# Substitutions in a minibinder against PerR

The starting design was a 63-residue minibinder with a pair of strands followed by a helix, and it had no confidently predicted position on its target, the peroxide-responsive repressor PerR from Bacteroidota. All structures were computed, and each change was judged from the modelled interface rather than by measurement.

Target sequence: MYYSIAYSQQYLIQHSIKPSVQRTAVMDYLLNNRTHPTVDEIFSVLSPSMPTLSKTTVYNTLKIFIERGAARMLTIDEKNARYDVDTTPHAHFICQQCGKVSDVFDVRPEVFQLPLNDNFKVNSVEIFYYGVCNNCSSK

Starting design: MKTDTIKIKLRLESDGPYKAIKMYLQDIDGNEILEKLEAFVPPEEADEEIEEMQKKLLEKAQQ

Structure prediction before any mutation:
């Protein structure tokens, strides 16, 4: 499915994020590219058409998206976080050879729900499966 | 205790005939690990073990 720039702008508004040209471009990329990108990957794609864009701006934009629930940060590796506009409960598969990240939707929803706890309010559950993808295992 | 922005992170890896389950209670940004648990179980037991580990993780963090 393709999302228009106008849809991407409205998506920001729905999450109480004031749109800007740069914020809308980052959201539009995330909505139309479900590849779980890093800051560096987003910057590399957008910077040719947006010469004033910096990596710091991309990082700060994503931080706002996460704070307002418009995206999630995936802490797959400590150095290079990945980002996902799909905030519905689901898991991810990481190929240990090529590093490709794929969605895993066939997971029992109960593992994403937590019992009530008086001392903690858990805001998210991340589930990561590690293995070797079919492409890498055929080599 | 800072409790408003925490998450649970699970890493599941194949270890021969078993799954290694590593579970972390951390702040939302991943800067601080508050508690962790590990288990090795047959694959068919993994879903139940995850549920038990989530309960145990939160109980341990209260202590």
């Amino acid at each position: 499915m393709y999302y228009s720039i106008a849809y991407s702008q409205q998506y920001l508004i729905q999450h109480s994020i004031k749109p800007s040209v740069q914020r809308t471009a980052v959201m539009d990329y995330l909505l139309n590219n479900r590849t779980h990108p890093t800051v560096d990957e987003i910057f590399s794609v957008l910077s040719p058409s947006m010469p004033t864009l910096s990596k710091t701006t991309v990082y700060n934009t994503l931080k706002i998206f996460i704070e307002r629930g418009a995206a999630r940060m995936l802490t797959i590796d400590e150095k290079n976080a990945r980002y996902d506009v799909d905030t519905t409960p689901h898991a991810h598969f990481i190929c240990q050879q090529c590093g490709k990240v794929s969605d895993v939707f066939d997971v029992r929803p109960e593992v994403f729900q937590l019992p009530l706890n008086d001392n903690f309010k858990v805001n998210s559950v991340e589930i990561f499966y590690y293995g070797v993808c079919n492409n890498c295992s055929s080599k | 205790m800072k409790t408003d922005t925490i998450k649970i992170k699970l890493r599941l890896e194949s270890d021969g005939p078993y799954k290694a389950i590593k579970m972390y209670l951390q702040d939302i940004d991943g800067n601080e690990i508050l508690e962790k648990l590990e288990a090795f179980v047959p694959p068919e037991e993994a879903d139940e073990e995850i549920e038990e580990m989530q309960k145990k993780l939160l109980e341990k963090a209260q202590q």

Below, residues numbered up to 63 belong to the binder, and all higher numbers to PerR. Each variant was made from, and compared with, the parent sequence, meaning the best design at that point.

## Leu12Trp, Glu13Met and Asp29Leu

Leu12 and Glu13 in the first strand and Asp29 in a loop, none with established contacts, became tryptophan, methionine and leucine. The variant was predicted to weaken binding. The added hydrophobic surface produced no reliable pose.

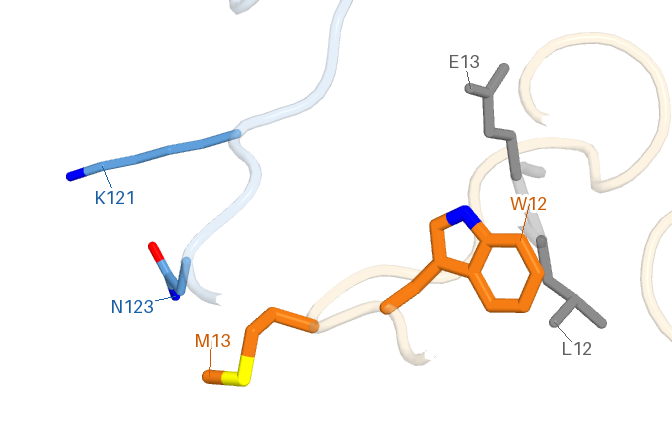
Leu12Trp and Glu13Met, superposed near Lys121 and Asn123, with old side chains in gray, new ones in orange and target residues in blue. Dashes in these pictures mark polar contacts in a single prediction; some don't hold up in repeat predictions, and the text doesn't count them.

## Thr3Pro

Proline replaced Thr3, in the N-terminal loop of the still unplaced binder. Predicted binding was essentially unchanged. The pose remained uncertain, and the substitution was not kept.

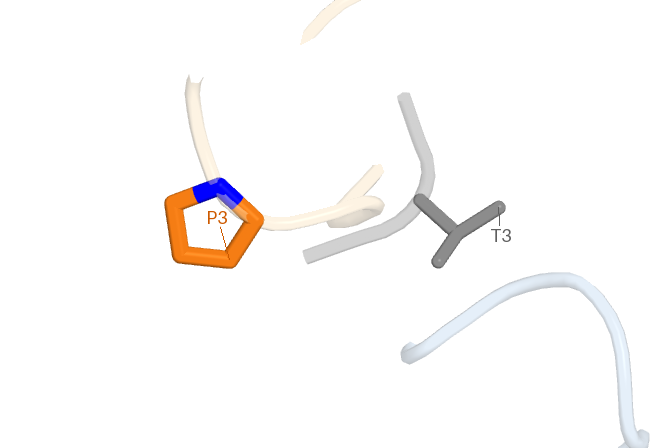
Thr3Pro in superposition, with no target residue near enough to draw.

## Lys9Glu, Leu12Arg and Glu13Asp

These substitutions rearranged charge along the first strand, which had no defined partners. They were predicted to diminish binding. No dependable interface emerged to explain why.

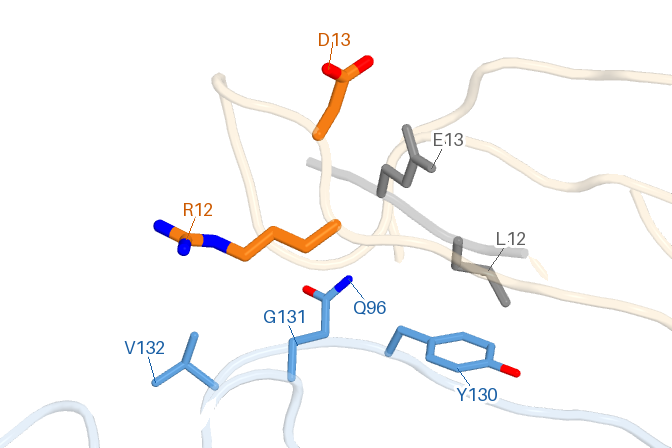
Leu12Arg and Glu13Asp, superposed near Gln96, Tyr130 and Val132.

## Leu12Tyr

Leu12, with no known contacts, alone became tyrosine. Predicted binding was reduced, and the binder remained unplaced. As with tryptophan and arginine, a large side chain may have suited this position poorly.

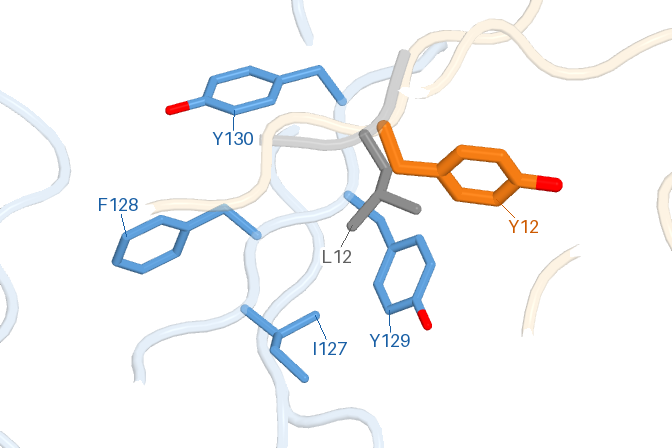
Leu12Tyr beside target residues Ile127 to Tyr130.

## Ile6Glu and Ile28Asn

Ile6 in the first strand and Ile28 in a loop, neither with an assigned partner, became polar. This was predicted to weaken binding. Without a trustworthy pose, the cause was unclear.

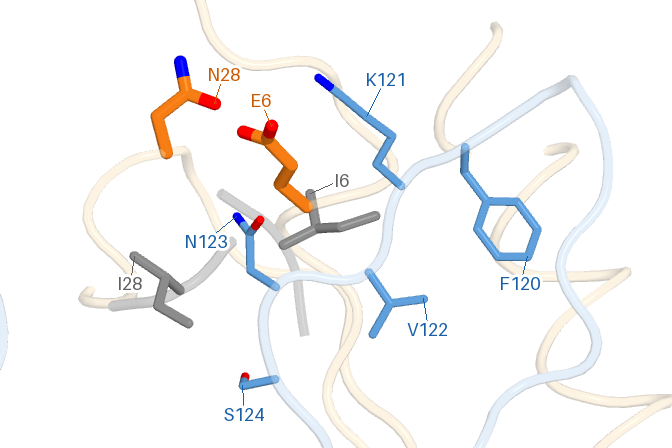
Ile6Glu and Ile28Asn with target residues Phe120 to Ser124.

## Ile6Val, Lys9Glu, Leu10Ala and Leu25Lys

This variant trimmed Ile6 and Leu10, reversed the charge of Lys9 and put lysine at Leu25 in the second strand, all without known contacts. Predicted binding was reduced. No pose settled, and the starting design remained the parent sequence.

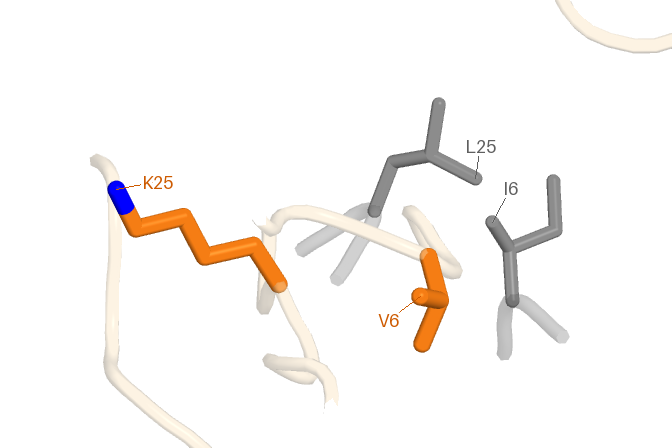
Ile6Val and Leu25Lys in superposition, with no target residue within drawing range.

## Lys7Arg, Leu12Val and Asp47Glu

Conservative substitutions were made at Lys7 and Leu12 in the first strand and Asp47 in the helix, none yet placed against PerR. Together they were predicted to strengthen binding, and they were carried forward.

A defined interface appeared, with the first strand paired along a target strand. Val12 formed backbone hydrogen bonds with Phe128 and Tyr130 and packed against Tyr129. Arg7 made a salt bridge with Glu126 and hydrogen bonds to Asn123, Ser124 and the Met73 backbone. Glu47 lay against Val107, Arg108 and Val111, engaging both the charge and the backbone of Arg108. Valine's preference for strands and glutamate's longer reach may both have helped, but no substitution was tested alone.

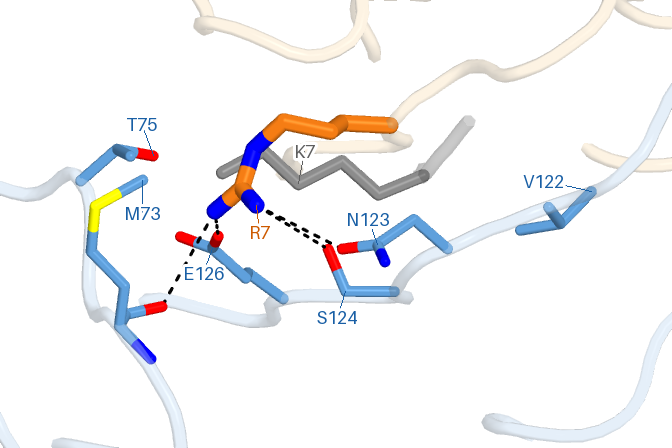
Lys7Arg among Met73, Asn123, Ser124 and Glu126.

## Met1Phe and Ile8Val

Phenylalanine replaced Met1, which had no steady contact. Valine replaced Ile8, which packed against Leu114 and Val125 and paired with the backbone of Ser124 and Glu126. The pair was predicted to diminish binding, and the pose became uncertain. Shortening a side chain in the middle of the paired strand was the likelier cause.

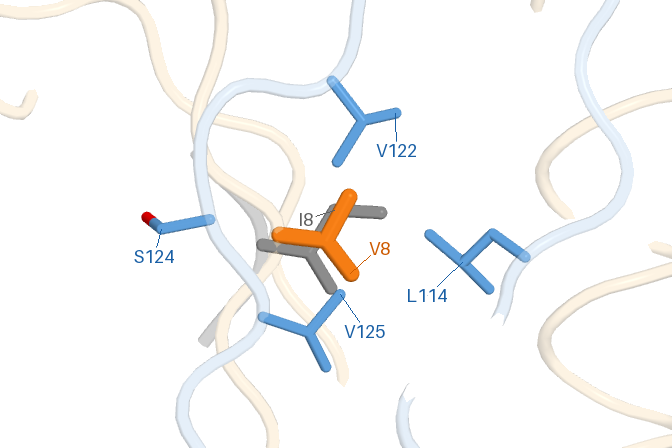
Ile8Val near Leu114, Val122, Ser124 and Val125.

## Thr3Pro, Ile6Ser, Glu13Phe and Gln62Ala

Proline went in at Thr3, which was free of the target, and serine at Ile6, which packed against Phe120 and Val122. Glu13, resting on Tyr130, became phenylalanine. Gln62, which bonded to Asn117 and touched Asn119 and Phe120, became alanine. Predicted binding was improved, making this the parent sequence.

Ser6 kept the backbone pairing with Lys121 and Asn123 and added a side-chain hydrogen bond to the Lys121 backbone. Phe13 packed against Tyr130, Pro3 stayed free, and Ala62 only grazed Asn117. Elsewhere, Lys9 reached Thr75 and Ile8 traded Leu114 for Val122, while Asp4 and Arg7 lost bonds to Lys121 and Ser124, respectively. The new serine bond and aromatic packing plausibly outweighed the losses.

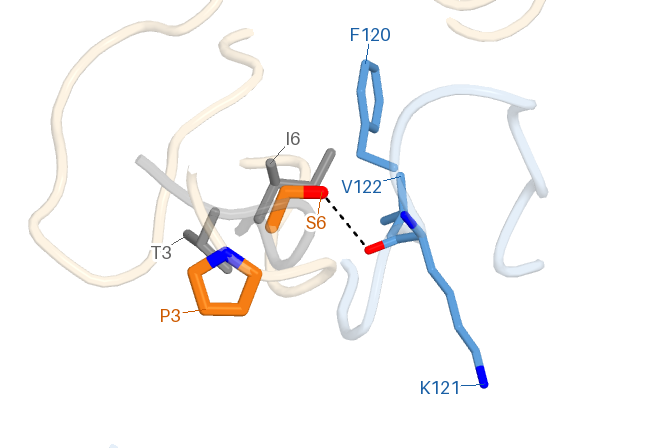
Ile6Ser and Thr3Pro with Phe120, Lys121 and Val122.

## Glu48Asp

Glu48 in the helix, which only brushed Arg108, was shortened to aspartate. This was predicted to boost binding and was retained. Asp48 formed a salt bridge with Arg108, suggesting that the shorter side chain placed the same charge better.

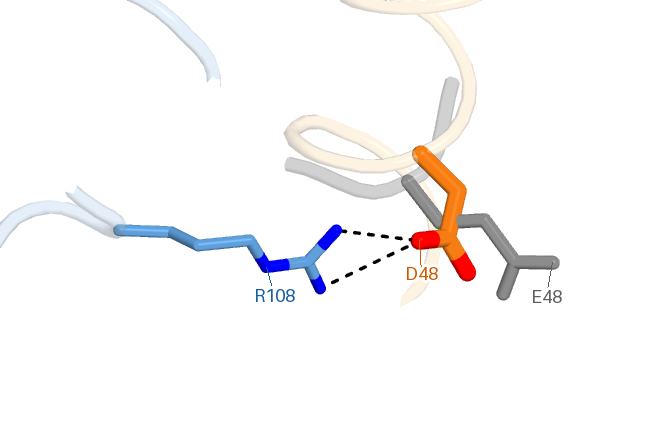
Glu48Asp beside Arg108.

## Leu10Tyr, Leu25Val and Glu47Asp

Tyrosine replaced Leu10, which paired with Glu126 and Phe128 and packed against Ile127. Leu25, against Phe120, became valine, and Glu47, against Val107 and Arg108, reverted to aspartate. Predicted binding was sharply reduced, and no reliable pose remained. Tyrosine may have crowded the interface, or the shorter side chains may have fallen short of their partners.

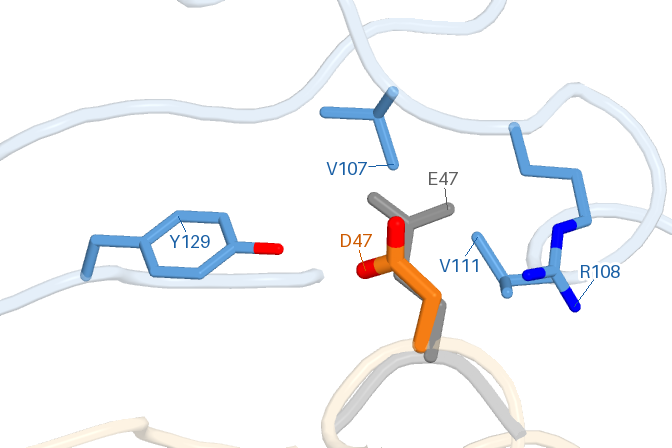
Glu47Asp, superposed near Val107, Arg108, Val111 and Tyr129.

## Leu10Thr and Arg11Met

Leu10, against Ile127, became threonine, and Arg11, against Tyr130, became methionine. The variant was predicted to weaken binding greatly and lost its defined placement. Removing arginine's charged, hydrogen-bonding group may have been costly, though this variant could not separate the substitutions.

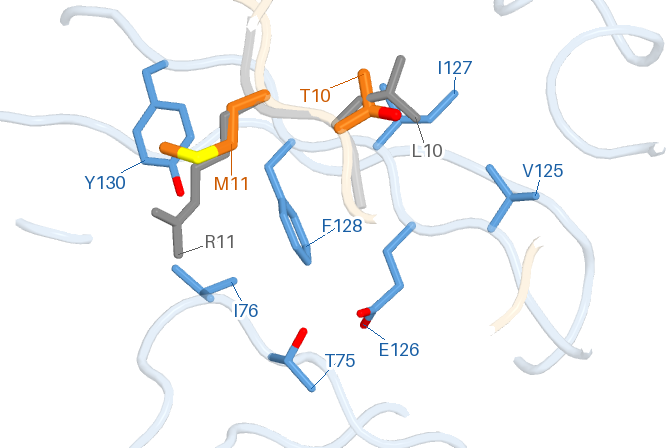
Arg11Met and Leu10Thr, superposed near Ile76, Ile127, Phe128 and Tyr130.

## Ser6Ala, Phe13Leu and Glu47Thr

Alanine removed the Ser6 hydroxyl that bonded to the Lys121 backbone, leucine replaced Phe13 on Tyr130, and threonine replaced Glu47 at Val107 and Arg108. These were predicted to diminish binding.

Ala6 stayed paired and touched Phe120, and Leu13 still met Tyr130. Thr47, however, merely packed against Arg108, without the salt bridge or hydrogen bond, and Glu51 came close to the like-charged Glu110. The lost polar bonds at positions 6 and 47 probably contributed.

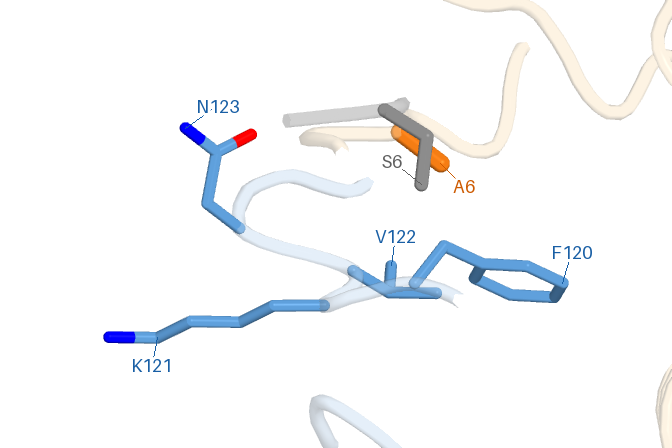
Ser6Ala beside target residues Phe120 to Asn123.

## Asp4Leu, Thr5Glu and Ala61Ser

Asp4 and Thr5, which only skimmed Lys121 and Asn123, became leucine and glutamate. Ala61, against Phe120 near the helix end, became serine. The combination was predicted to strengthen binding and became the parent sequence.

Leu4 paired with the backbone of Asn119 and Lys121 and packed against Phe120, while Pro3 settled onto Asn119 and Lys121. Glu5 hydrogen-bonded to Asn123. Ser61 kept Phe120 and bonded to Asn117 and, through its backbone, Asn119. Longer strand pairing and fuller cover of Phe120 offered a likely explanation.

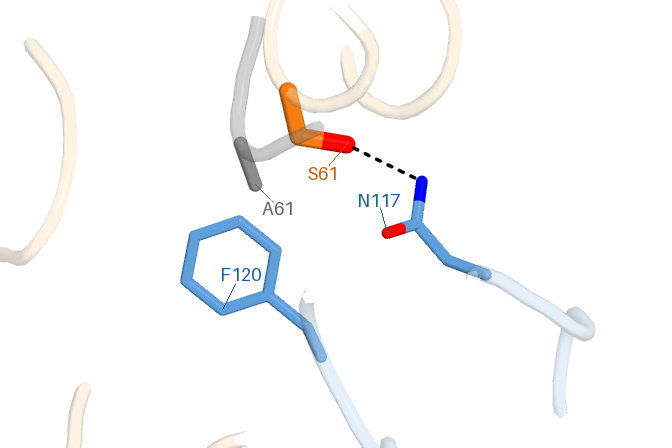
Ala61Ser with Asn117 and Phe120.

## Phe13Lys, Leu25Lys and Ile50Thr

Phe13, Leu25 and Ile50 packed against Tyr130, Phe120 and Val111, respectively, and all became charged or polar. Predicted binding fell steeply, and the pose became unreliable. Stripping hydrophobic cover from several patches at once was the probable cause.

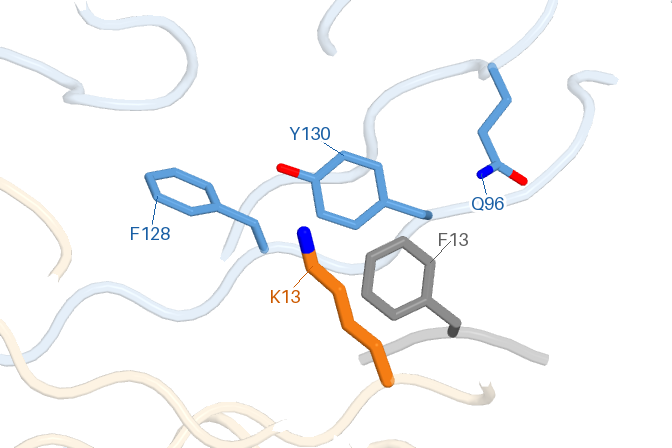
Phe13Lys, superposed near Gln96, Phe128 and Tyr130.

## Ser6Thr and Ser61Phe

Ser6, bonded to the Lys121 backbone, became threonine, and Ser61, touching Asn117, Asn119 and Phe120, became phenylalanine. Predicted binding was about the same, so the parent sequence stood.

Thr6 preserved the hydroxyl bond and added packing against Phe120. Phe61 lost the bond to Asn117, but the Leu58 backbone gained one. Ile28 reached Asn123, whereas Arg11 lost a bond to the Ile76 backbone and Ile33 left Phe120. Gains and losses apparently cancelled.

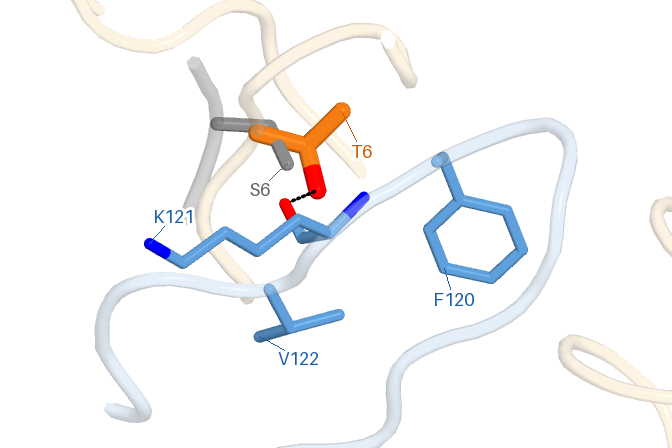
Ser6Thr next to Phe120, Lys121 and Val122.

## Leu10Thr and Leu58Met

Leu10, against Ile127, again became threonine, now with methionine replacing Leu58, which touched Pro115. The pair was predicted to boost binding and was adopted.

Thr10 kept leucine's pairing and packing, and Ile50 also reached Ile127. Met58 spread across Pro115, Asn117 and Val122, and its backbone bonded to Asn117. Flexible methionine may have filled this patch better. Threonine's acceptance here pointed to Arg11Met as the earlier problem, although the parent sequence had changed in between.

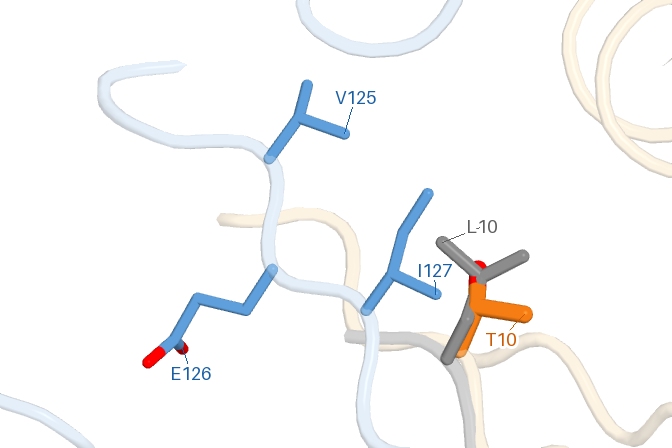
Leu10Thr beside Val125, Glu126 and Ile127.

## Asp15Gln, Lys56Arg and Ser61Ala

Asp15 and Lys56, neither steadily touching PerR, became glutamine and arginine. Ser61, at Asn117, Asn119 and Phe120, reverted to alanine. The variant was predicted to weaken binding severely and had no dependable pose. The contacts did not explain so large a drop, since earlier designs had docked with Ala61.

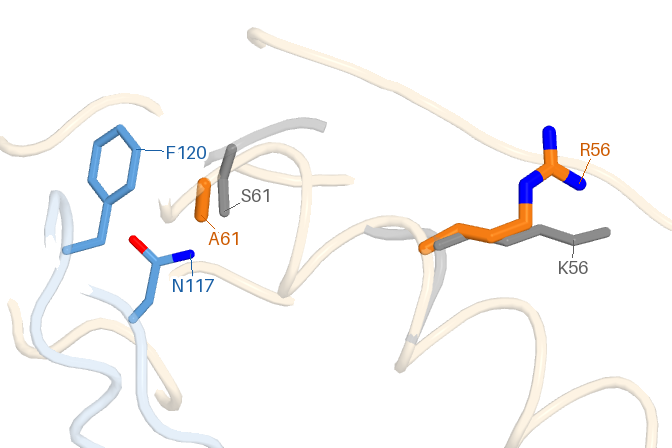
Ser61Ala and Lys56Arg, superposed with Asn117 and Phe120.

## Glu5Trp, Phe13Glu and Glu51Pro

Tryptophan replaced Glu5, which bonded to Asn123, and glutamate replaced Phe13 on Tyr130. Proline replaced Glu51, which touched Val111 and formed a salt bridge with Arg108. Predicted binding was greatly reduced.

Trp5 packed against Lys121 and Asn123 without the hydrogen bond, Glu13 hardly reached Gln96 and Tyr130, and Pro51 kept only Val111. Despite some new packing elsewhere, Ile8, Lys9 and Arg11 each lost contacts. Proline may have distorted the helix as well as removing the salt bridge.

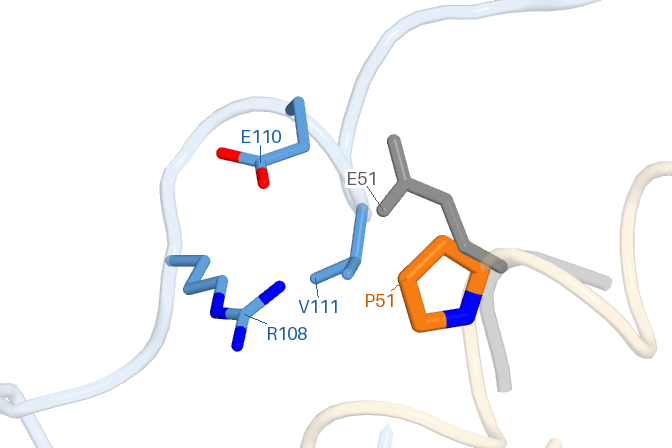
Glu51Pro near Arg108, Glu110 and Val111.

## The final design and what the predictions favor

The best design was the variant that added Leu10Thr and Leu58Met. It had a confidently modelled interface and far stronger predicted binding than the start.

Final design: MKPLESRIKTRVFSDGPYKAIKMYLQDIDGNEILEKLEAFVPPEEAEDEIEEMQKKLMEKSAQ

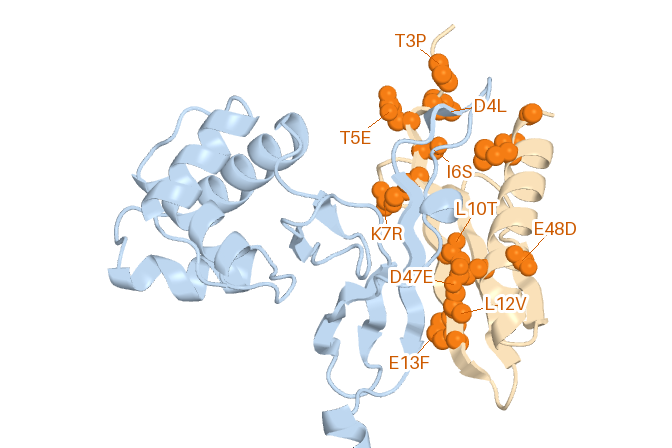
The final complex, with the target in pale blue, the binder in pale orange and side chains that differ from the start as orange spheres.

The predictions favored a binder strand, residues 4 to 12, paired with PerR from Asn119 to Tyr130. It worked best with hydrophobic Leu4 and Ile8, a small hydroxyl-bearing residue at 6, compact Thr10 and Val12, and Phe13 against Tyr130. Its basic residues each had partners: Arg7 with Glu126, Lys9 with Glu78 and Thr75, and Arg11 with Ile76 and Tyr130.

On the helix, the predictions favored acidic Glu47, Asp48 and Glu51 around Arg108, with Ile50 covering Val111 and Ile127, and Met58 covering Pro115 and Val122. Leu4, Leu25, Ile33 and Ser61 helped enclose Phe120.

They argued against bulky residues at 10 and 12, shortening Ile8 or Glu47, replacing Arg11, putting polar side chains at 25 and 50, and proline within the helix. Most of these preferences came from combined substitutions, and only Glu48Asp was shown to improve predicted binding on its own.